Engineer: The target is an HTH tetR-type domain-containing protein: MLESNKRRKTKAIIERAMVSLLHKQSFDHITTVQLAQAAGISRSSFYTHYKDKYDMIERYQQNLFHQLGYIFENNQEDIQTAITEVFQFLQLEPLLAALLTENGTKEIQNFLRHKLQVMLADSLQDRFSRRVYNHFEKEYSRVFLANAFFGVCQMWIARGKKKVLNK

The starting design is a three-helix minibinder: DPLEENKAQMEGLLDEVGQSDHPEVQAAYQAAKDALDAYYDAARDNPDDFSLIFDALDDVHDALRELFKKKEENN

A model of the two together, with the target as the first chain:
């Protein structure tokens, strides 16, 4: 057992505290004092789990991207299923939803956008192309479709943000 | 509204590549614009139906491909 129930529960409490604070202010303005206070733990207890708030987000981000990678790996031949599972996954991750808002971090937003662009580029080229696009058309289509799809992701997050903010 | 802001952005991008005096390109541009409208309508009206939204996105892709094909044929 690499992680105890107590340690897992404390991580979940800290994550919920971050969500709560992101309702009120940008990530950059949230202090460890506020985070510990919202989580109902000491600063010392926070530091047993994380070096700082950036370390917390980095570890969360690494876990998320492993899970997203797994979704795409398991659905390489069926992009529609992969996209559906991504939406379902996003619905189950309140901290991700909060981090993808204007109060969150640009790094997670840019990474998710880039990941979607990469995923769509190869699938769209193989699945729907009878002829190879020229270089400009290929890049344009990749960016166009990924940005249109990300717009729907942002709408969905906004609907979930409303739900999260009411807690 | 993030979806309407995104829609306006994507319409602007489509307009930039769709400009042409050729009737065949204009027709393909309009079809792409219609597909894009349908995509945003599908998302707005059916936010939990991911299969429907993705099918509409596929239609946008097909319309974009046809637009580029017509632009190349009439260049």

Where do they meet?

Analyst: The binder covers a largely helical, hydrophobic target surface around Y140, F144, L145, F149 and V152, flanked by R127 and R159. The binder has 75 residues, and every residue we name with a higher number is the target's; the rest are the binder's. All structures and binding effects here are computed predictions, not measurements.

Engineer: In helix 3, F68 touches F136, E137 and Y140. How does F68→W change affinity?

Analyst: It probably leaves predicted affinity unchanged, so the starting design remains the current lead. Tryptophan meets the same residues, suggesting that its larger ring adds little.

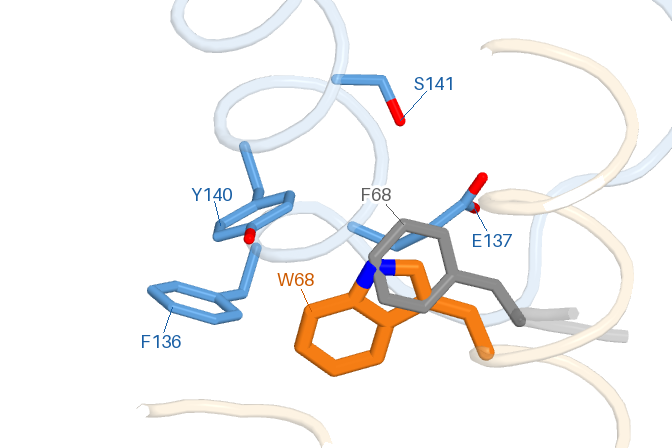
F68→W near target F136, E137, Y140 and S141, with the old side chain gray, the new orange and target residues blue. Throughout, dashed lines are the polar contacts of just the one model drawn; the text counts only contacts that most of the models share.

Engineer: V17 in helix 1 rests against Y140. Evaluate the effect of V17→A.

Analyst: No discernible effect is predicted, and the edit is dropped. Alanine still reaches Y140, so a small side chain may suffice.

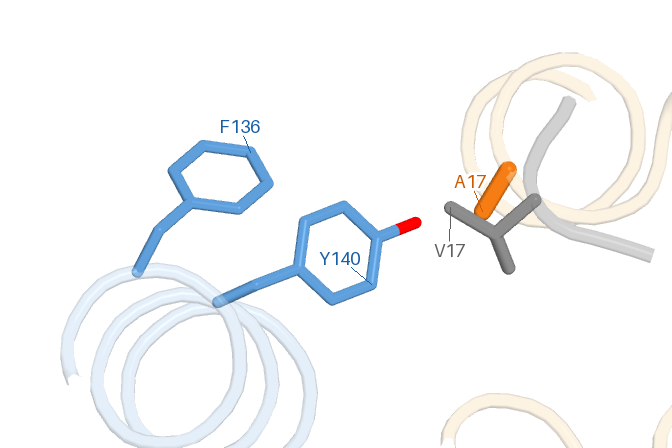
V17→A beside target F136 and Y140.

Engineer: R44 in helix 2 has no steady partner. In helix 3, L57 touches L145 and F149, H61 touches F128 and L145 and hydrogen-bonds to Y133, and R65 meets Y133. After R44→E/L57→F/H61→M/R65→L, does the binder bind more or less avidly?

Analyst: More avidly, the predictions suggest, and this candidate becomes the current lead. F57 additionally reaches L120, M61 lies against R127 and L145, L65 contacts R127, F128 and Y133, and E44 grazes R159. Nearby, D62 gains a salt bridge to R127. Fuller hydrophobic packing may outweigh the lost hydrogen bond, though no single edit can be credited.

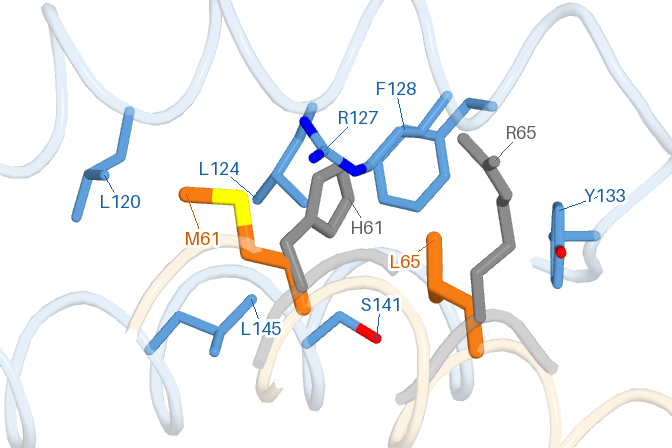
H61→M/R65→L among target R127, F128, Y133 and L145.

Engineer: L36 in helix 2 contacts F144. In helix 3, S51 skims Q80, I53 meets W156 and K69 meets R131. What would you anticipate from L36→I/S51→N/I53→W/K69→E?

Analyst: Essentially no change in predicted binding, so the current lead stays. W53 adds F149 and V152, while the others keep their partners. The extra contact brings no evident net benefit.

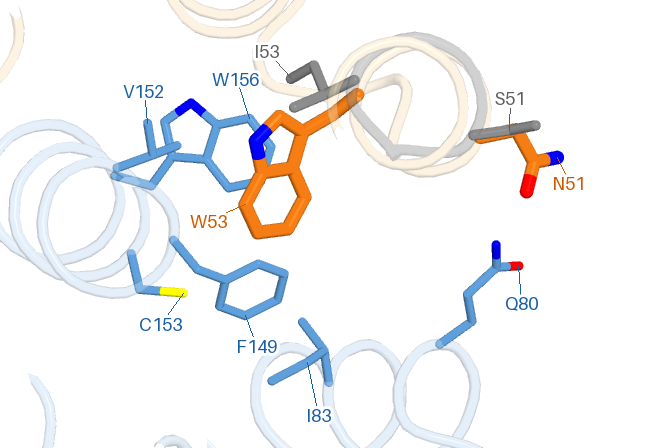
I53→W/S51→N near target Q80, F149, V152 and W156.

Engineer: Y39 in helix 2 lies against A148, F149 and V152, hydrogen-bonding to the A148 backbone. In helix 3, F50 touches T84 and W156, D58 pairs with R127, and L65 covers R127, F128 and Y133. Does Y39→D/F50→L/D58→A/L65→A strengthen or weaken the complex?

Analyst: It greatly weakens the modelled complex and is discarded. D39 has no stable contact, L50 shifts to F87, A58 loses the salt bridge, and A65 meets F128 and makes a backbone hydrogen bond with R131. Smaller side chains and a charge facing a hydrophobic patch are plausible causes.

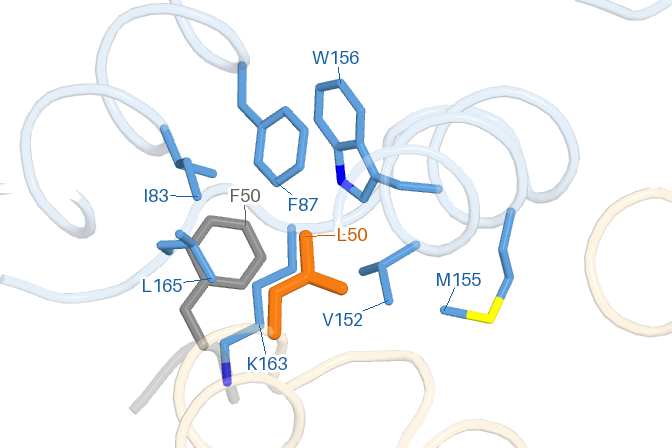
F50→L near target I83, F87 and W156.

Engineer: F50, S51 and L65 sit as before, and F68 touches E137 and Y140. How does F50→Y/S51→D/L65→R/F68→L change affinity?

Analyst: It lowers predicted affinity sharply, so the current lead stands. Y50 only brushes Q91 and D51 still skims Q80, while R65 keeps just Y133 and L68 just E137. Packing seems to erode at both ends of helix 3.

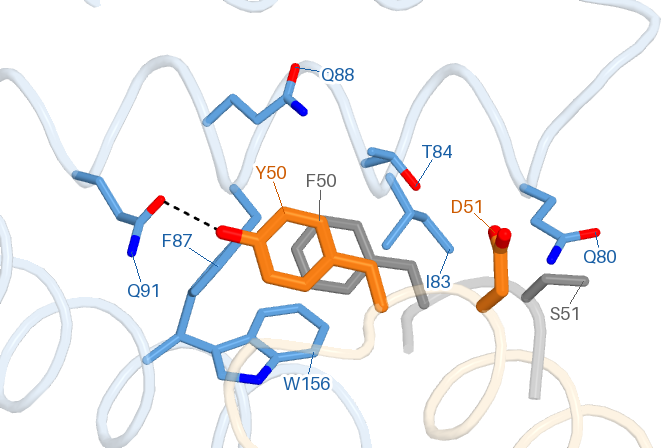
F50→Y/S51→D near target Q80, T84, Q91 and W156.

Engineer: A43 in helix 2 touches V152, D62 pairs with R127, and F50 and F68 have those same partners. Evaluate A43→G/F50→M/D62→N/F68→A.

Analyst: Computed affinity decreases greatly, and the candidate is set aside. No reliable bound arrangement emerges, so new contacts are unknown. Losing two aromatic rings and a charge pair could contribute, as could glycine loosening the helix.

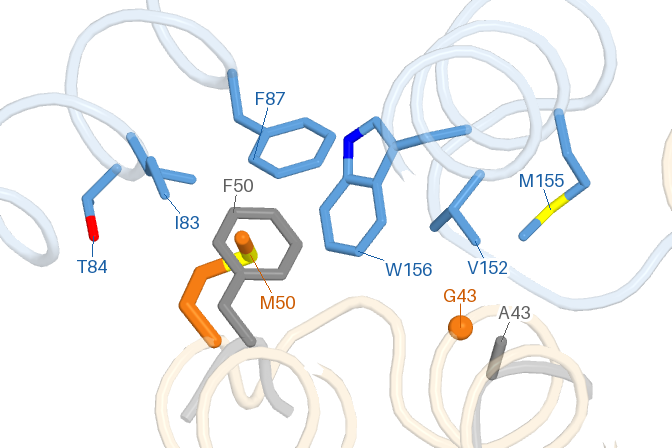
F50→M/A43→G near target T84, V152 and W156.

Engineer: In helix 1, L3 touches V152 and M155, and M10 touches F144, N147 and A148. F57 sits among L120, L145 and F149, and D58 pairs with R127. After L3→F/M10→W/F57→Y/D58→Q, is binding more or less avid?

Analyst: Far less avid, by prediction, and nothing is kept. The binder's placement is uncertain. Bulkier rings might crowd helix 1, and a hydroxyl at 57 might be costly to bury.

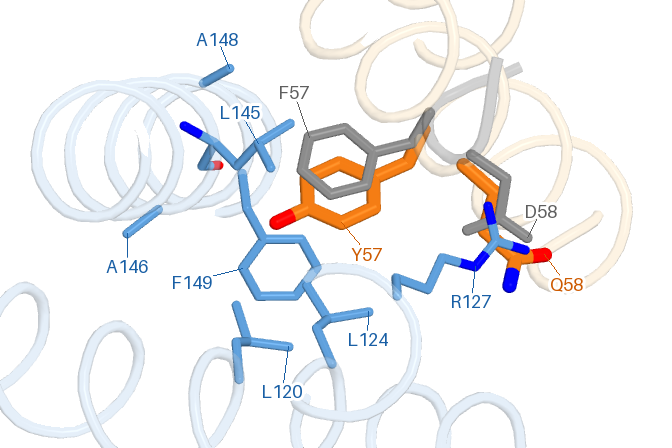
F57→Y/D58→Q among target L120, R127, L145 and F149.

Engineer: P2 in helix 1 contacts E102, V60 in helix 3 grazes F144 and L145, and L3 and F50 sit as described. What would you anticipate from P2→K/L3→M/F50→T/V60→W?

Analyst: A steep decline in predicted binding, leaving the current lead in place. Without a dependable pose, I can only suggest that threonine underfills the site at 50 or tryptophan crowds 60.

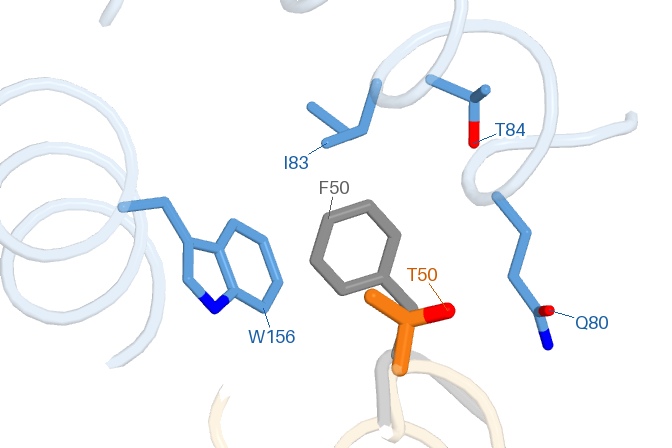
F50→T, overlaid on the earlier design's pose, near target Q80, I83, T84 and W156.

Engineer: K69 lies against R131. Does K69→D strengthen or weaken the complex?

Analyst: It is predicted to do neither, so K69 stays. Aspartate forms a salt bridge with R131 and a hydrogen bond to Y133, while L65 loses Y133. The cost of shedding water may offset those polar gains.

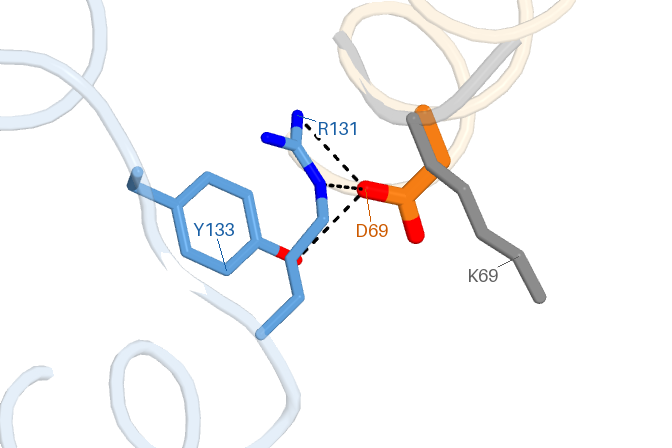
K69→D beside target R131 and Y133.

Engineer: V60 only just reaches F144 and L145. How does V60→F change affinity?

Analyst: It probably lowers it, going by the prediction, and valine stays. Phenylalanine contacts both residues more fully, so the contacts don't explain the loss. Crowding is possible, and would also fit the earlier candidate carrying W60.

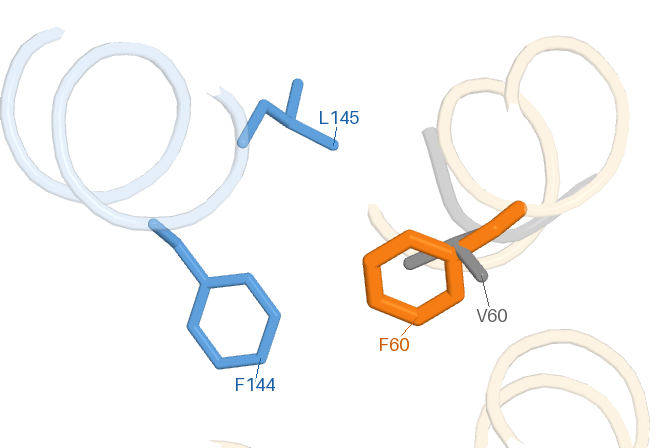
V60→F beside target F144 and L145.

Engineer: Y39 touches A148, F149 and V152, with that hydrogen bond to the A148 backbone. Evaluate Y39→F.

Analyst: Predicted affinity increases, making this the current lead. Phenylalanine keeps the same neighbours without the hydrogen bond, and elsewhere D1 pairs with R159 and P47 meets W156. The ring seems to be what this patch rewards, consistent with the D39 candidate, while the hydroxyl may not repay its burial.

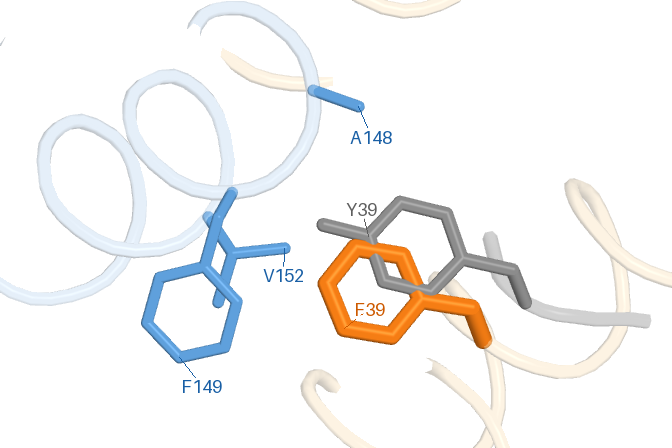
Y39→F against target A148, F149 and V152.

Engineer: L13 in helix 1 touches F144 and hydrogen-bonds through its backbone to Y140. F50 now meets Q80, I83, T84 and W156, I53 meets W156, and neighbouring F54 meets I79, Q80 and F149. After L13→Q/F50→W/I53→L/F54→E, is binding more or less avid?

Analyst: More avid in the prediction, and this becomes the current lead. Q13 preserves the old contacts, W50 spans Q80, I83, F149 and K167, and L53 adds F149, while E54 has no lasting partner. W50 and L53 may compensate for the ring lost at 54, but their effects aren't separated.

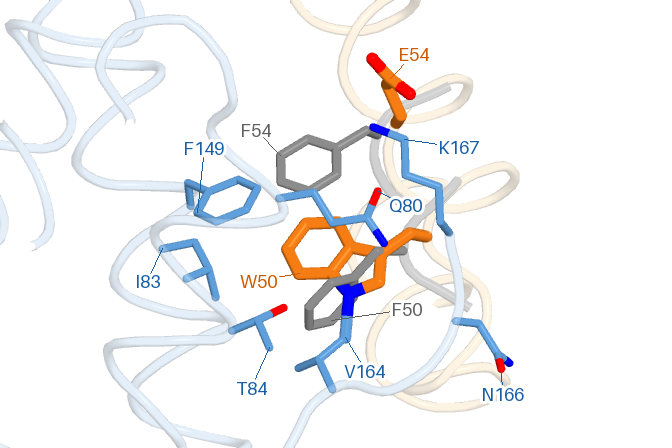
F50→W/F54→E near target Q80, I83, F149 and K167.

Engineer: E5 in helix 1 sits near the like-charged E102, and E44 forms a salt bridge with R159. W50 sits as you describe, and L65 covers R127, F128 and Y133. What would you anticipate from E5→K/E44→F/W50→Y/L65→F?

Analyst: A predicted decline, so the current lead stays. K5 brushes E102, F44 touches R159 without the salt bridge, Y50 meets only Q80 and W156, and F65 adds L124 and S141. Losses at 44 and 50 may outweigh the relieved repulsion and added packing.

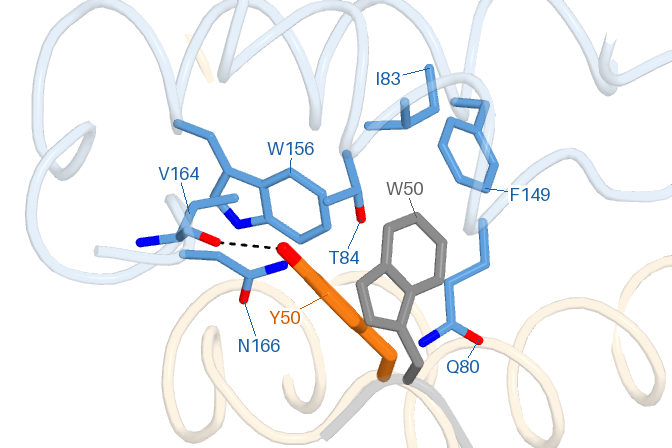
W50→Y near target Q80, I83, F149 and W156.

Engineer: N6 in helix 1 touches G151 and hydrogen-bonds to the N147 backbone. E44 pairs with R159, F57 meets L120, L145 and F149, and M61 meets L124, R127 and L145. Does N6→I/E44→Q/F57→Q/M61→I strengthen or weaken the complex?

Analyst: Neither, as modelled, and the edits aren't adopted. I6 contacts G151, Q154 and M155, Q44 hydrogen-bonds to R159, Q57 retains only L145, and I61 keeps methionine's partners. Gains around 6 may balance losses at 57, or that ring may be dispensable.

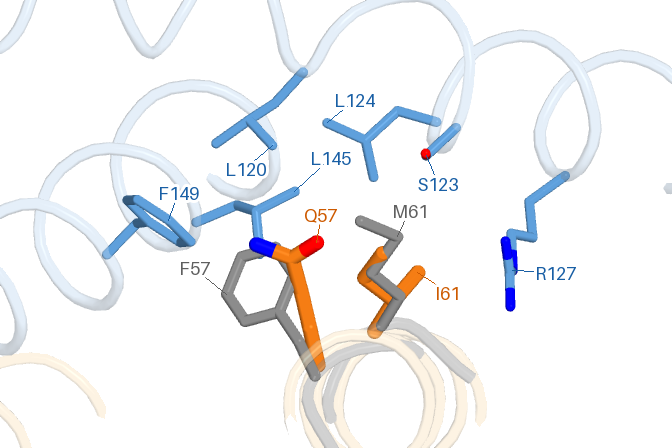
M61→I/F57→Q among target L120, L124, R127, L145 and F149.

Engineer: Which design is best overall?

Analyst: The one carrying L13→Q/Y39→F/R44→E/F50→W/I53→L/F54→E/L57→F/H61→M/R65→L. It is predicted to bind far better than the start, with a confidently modelled interface: DPLEENKAQMEGQLDEVGQSDHPEVQAAYQAAKDALDAFYDAAEDNPDDWSLLEDAFDDVMDALLELFKKKEENN

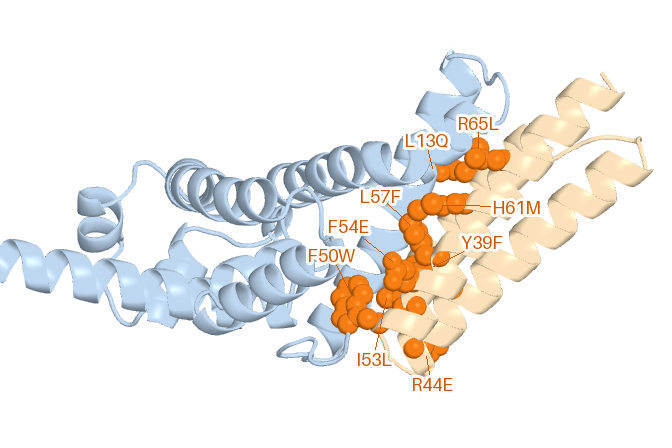
The final complex, with the target pale blue, the binder pale orange and side chains that differ from the start as orange spheres.

Engineer: What does this target want from a binder?

Analyst: The predictions favor a broad hydrophobic face. Phenylalanine at binder position 39, against A148, F149 and V152, is the only gain traced to a single edit. Grouped edits support tryptophan at 50, leucine at 53 and nonpolar side chains at 57, 61 and 65, although one combination tolerates glutamine at 57. Binder M10, L14, L36 and L64 surround target F144. At the rim, acidic residues at 44, 58 and 62 complement R159 and R127, but an extra salt bridge need not help.

The predictions argue against a bulky ring at 60 and, less directly, against aspartate at 39, smaller residues or tyrosine at 50, and stripping hydrophobic bulk from 65 and 68.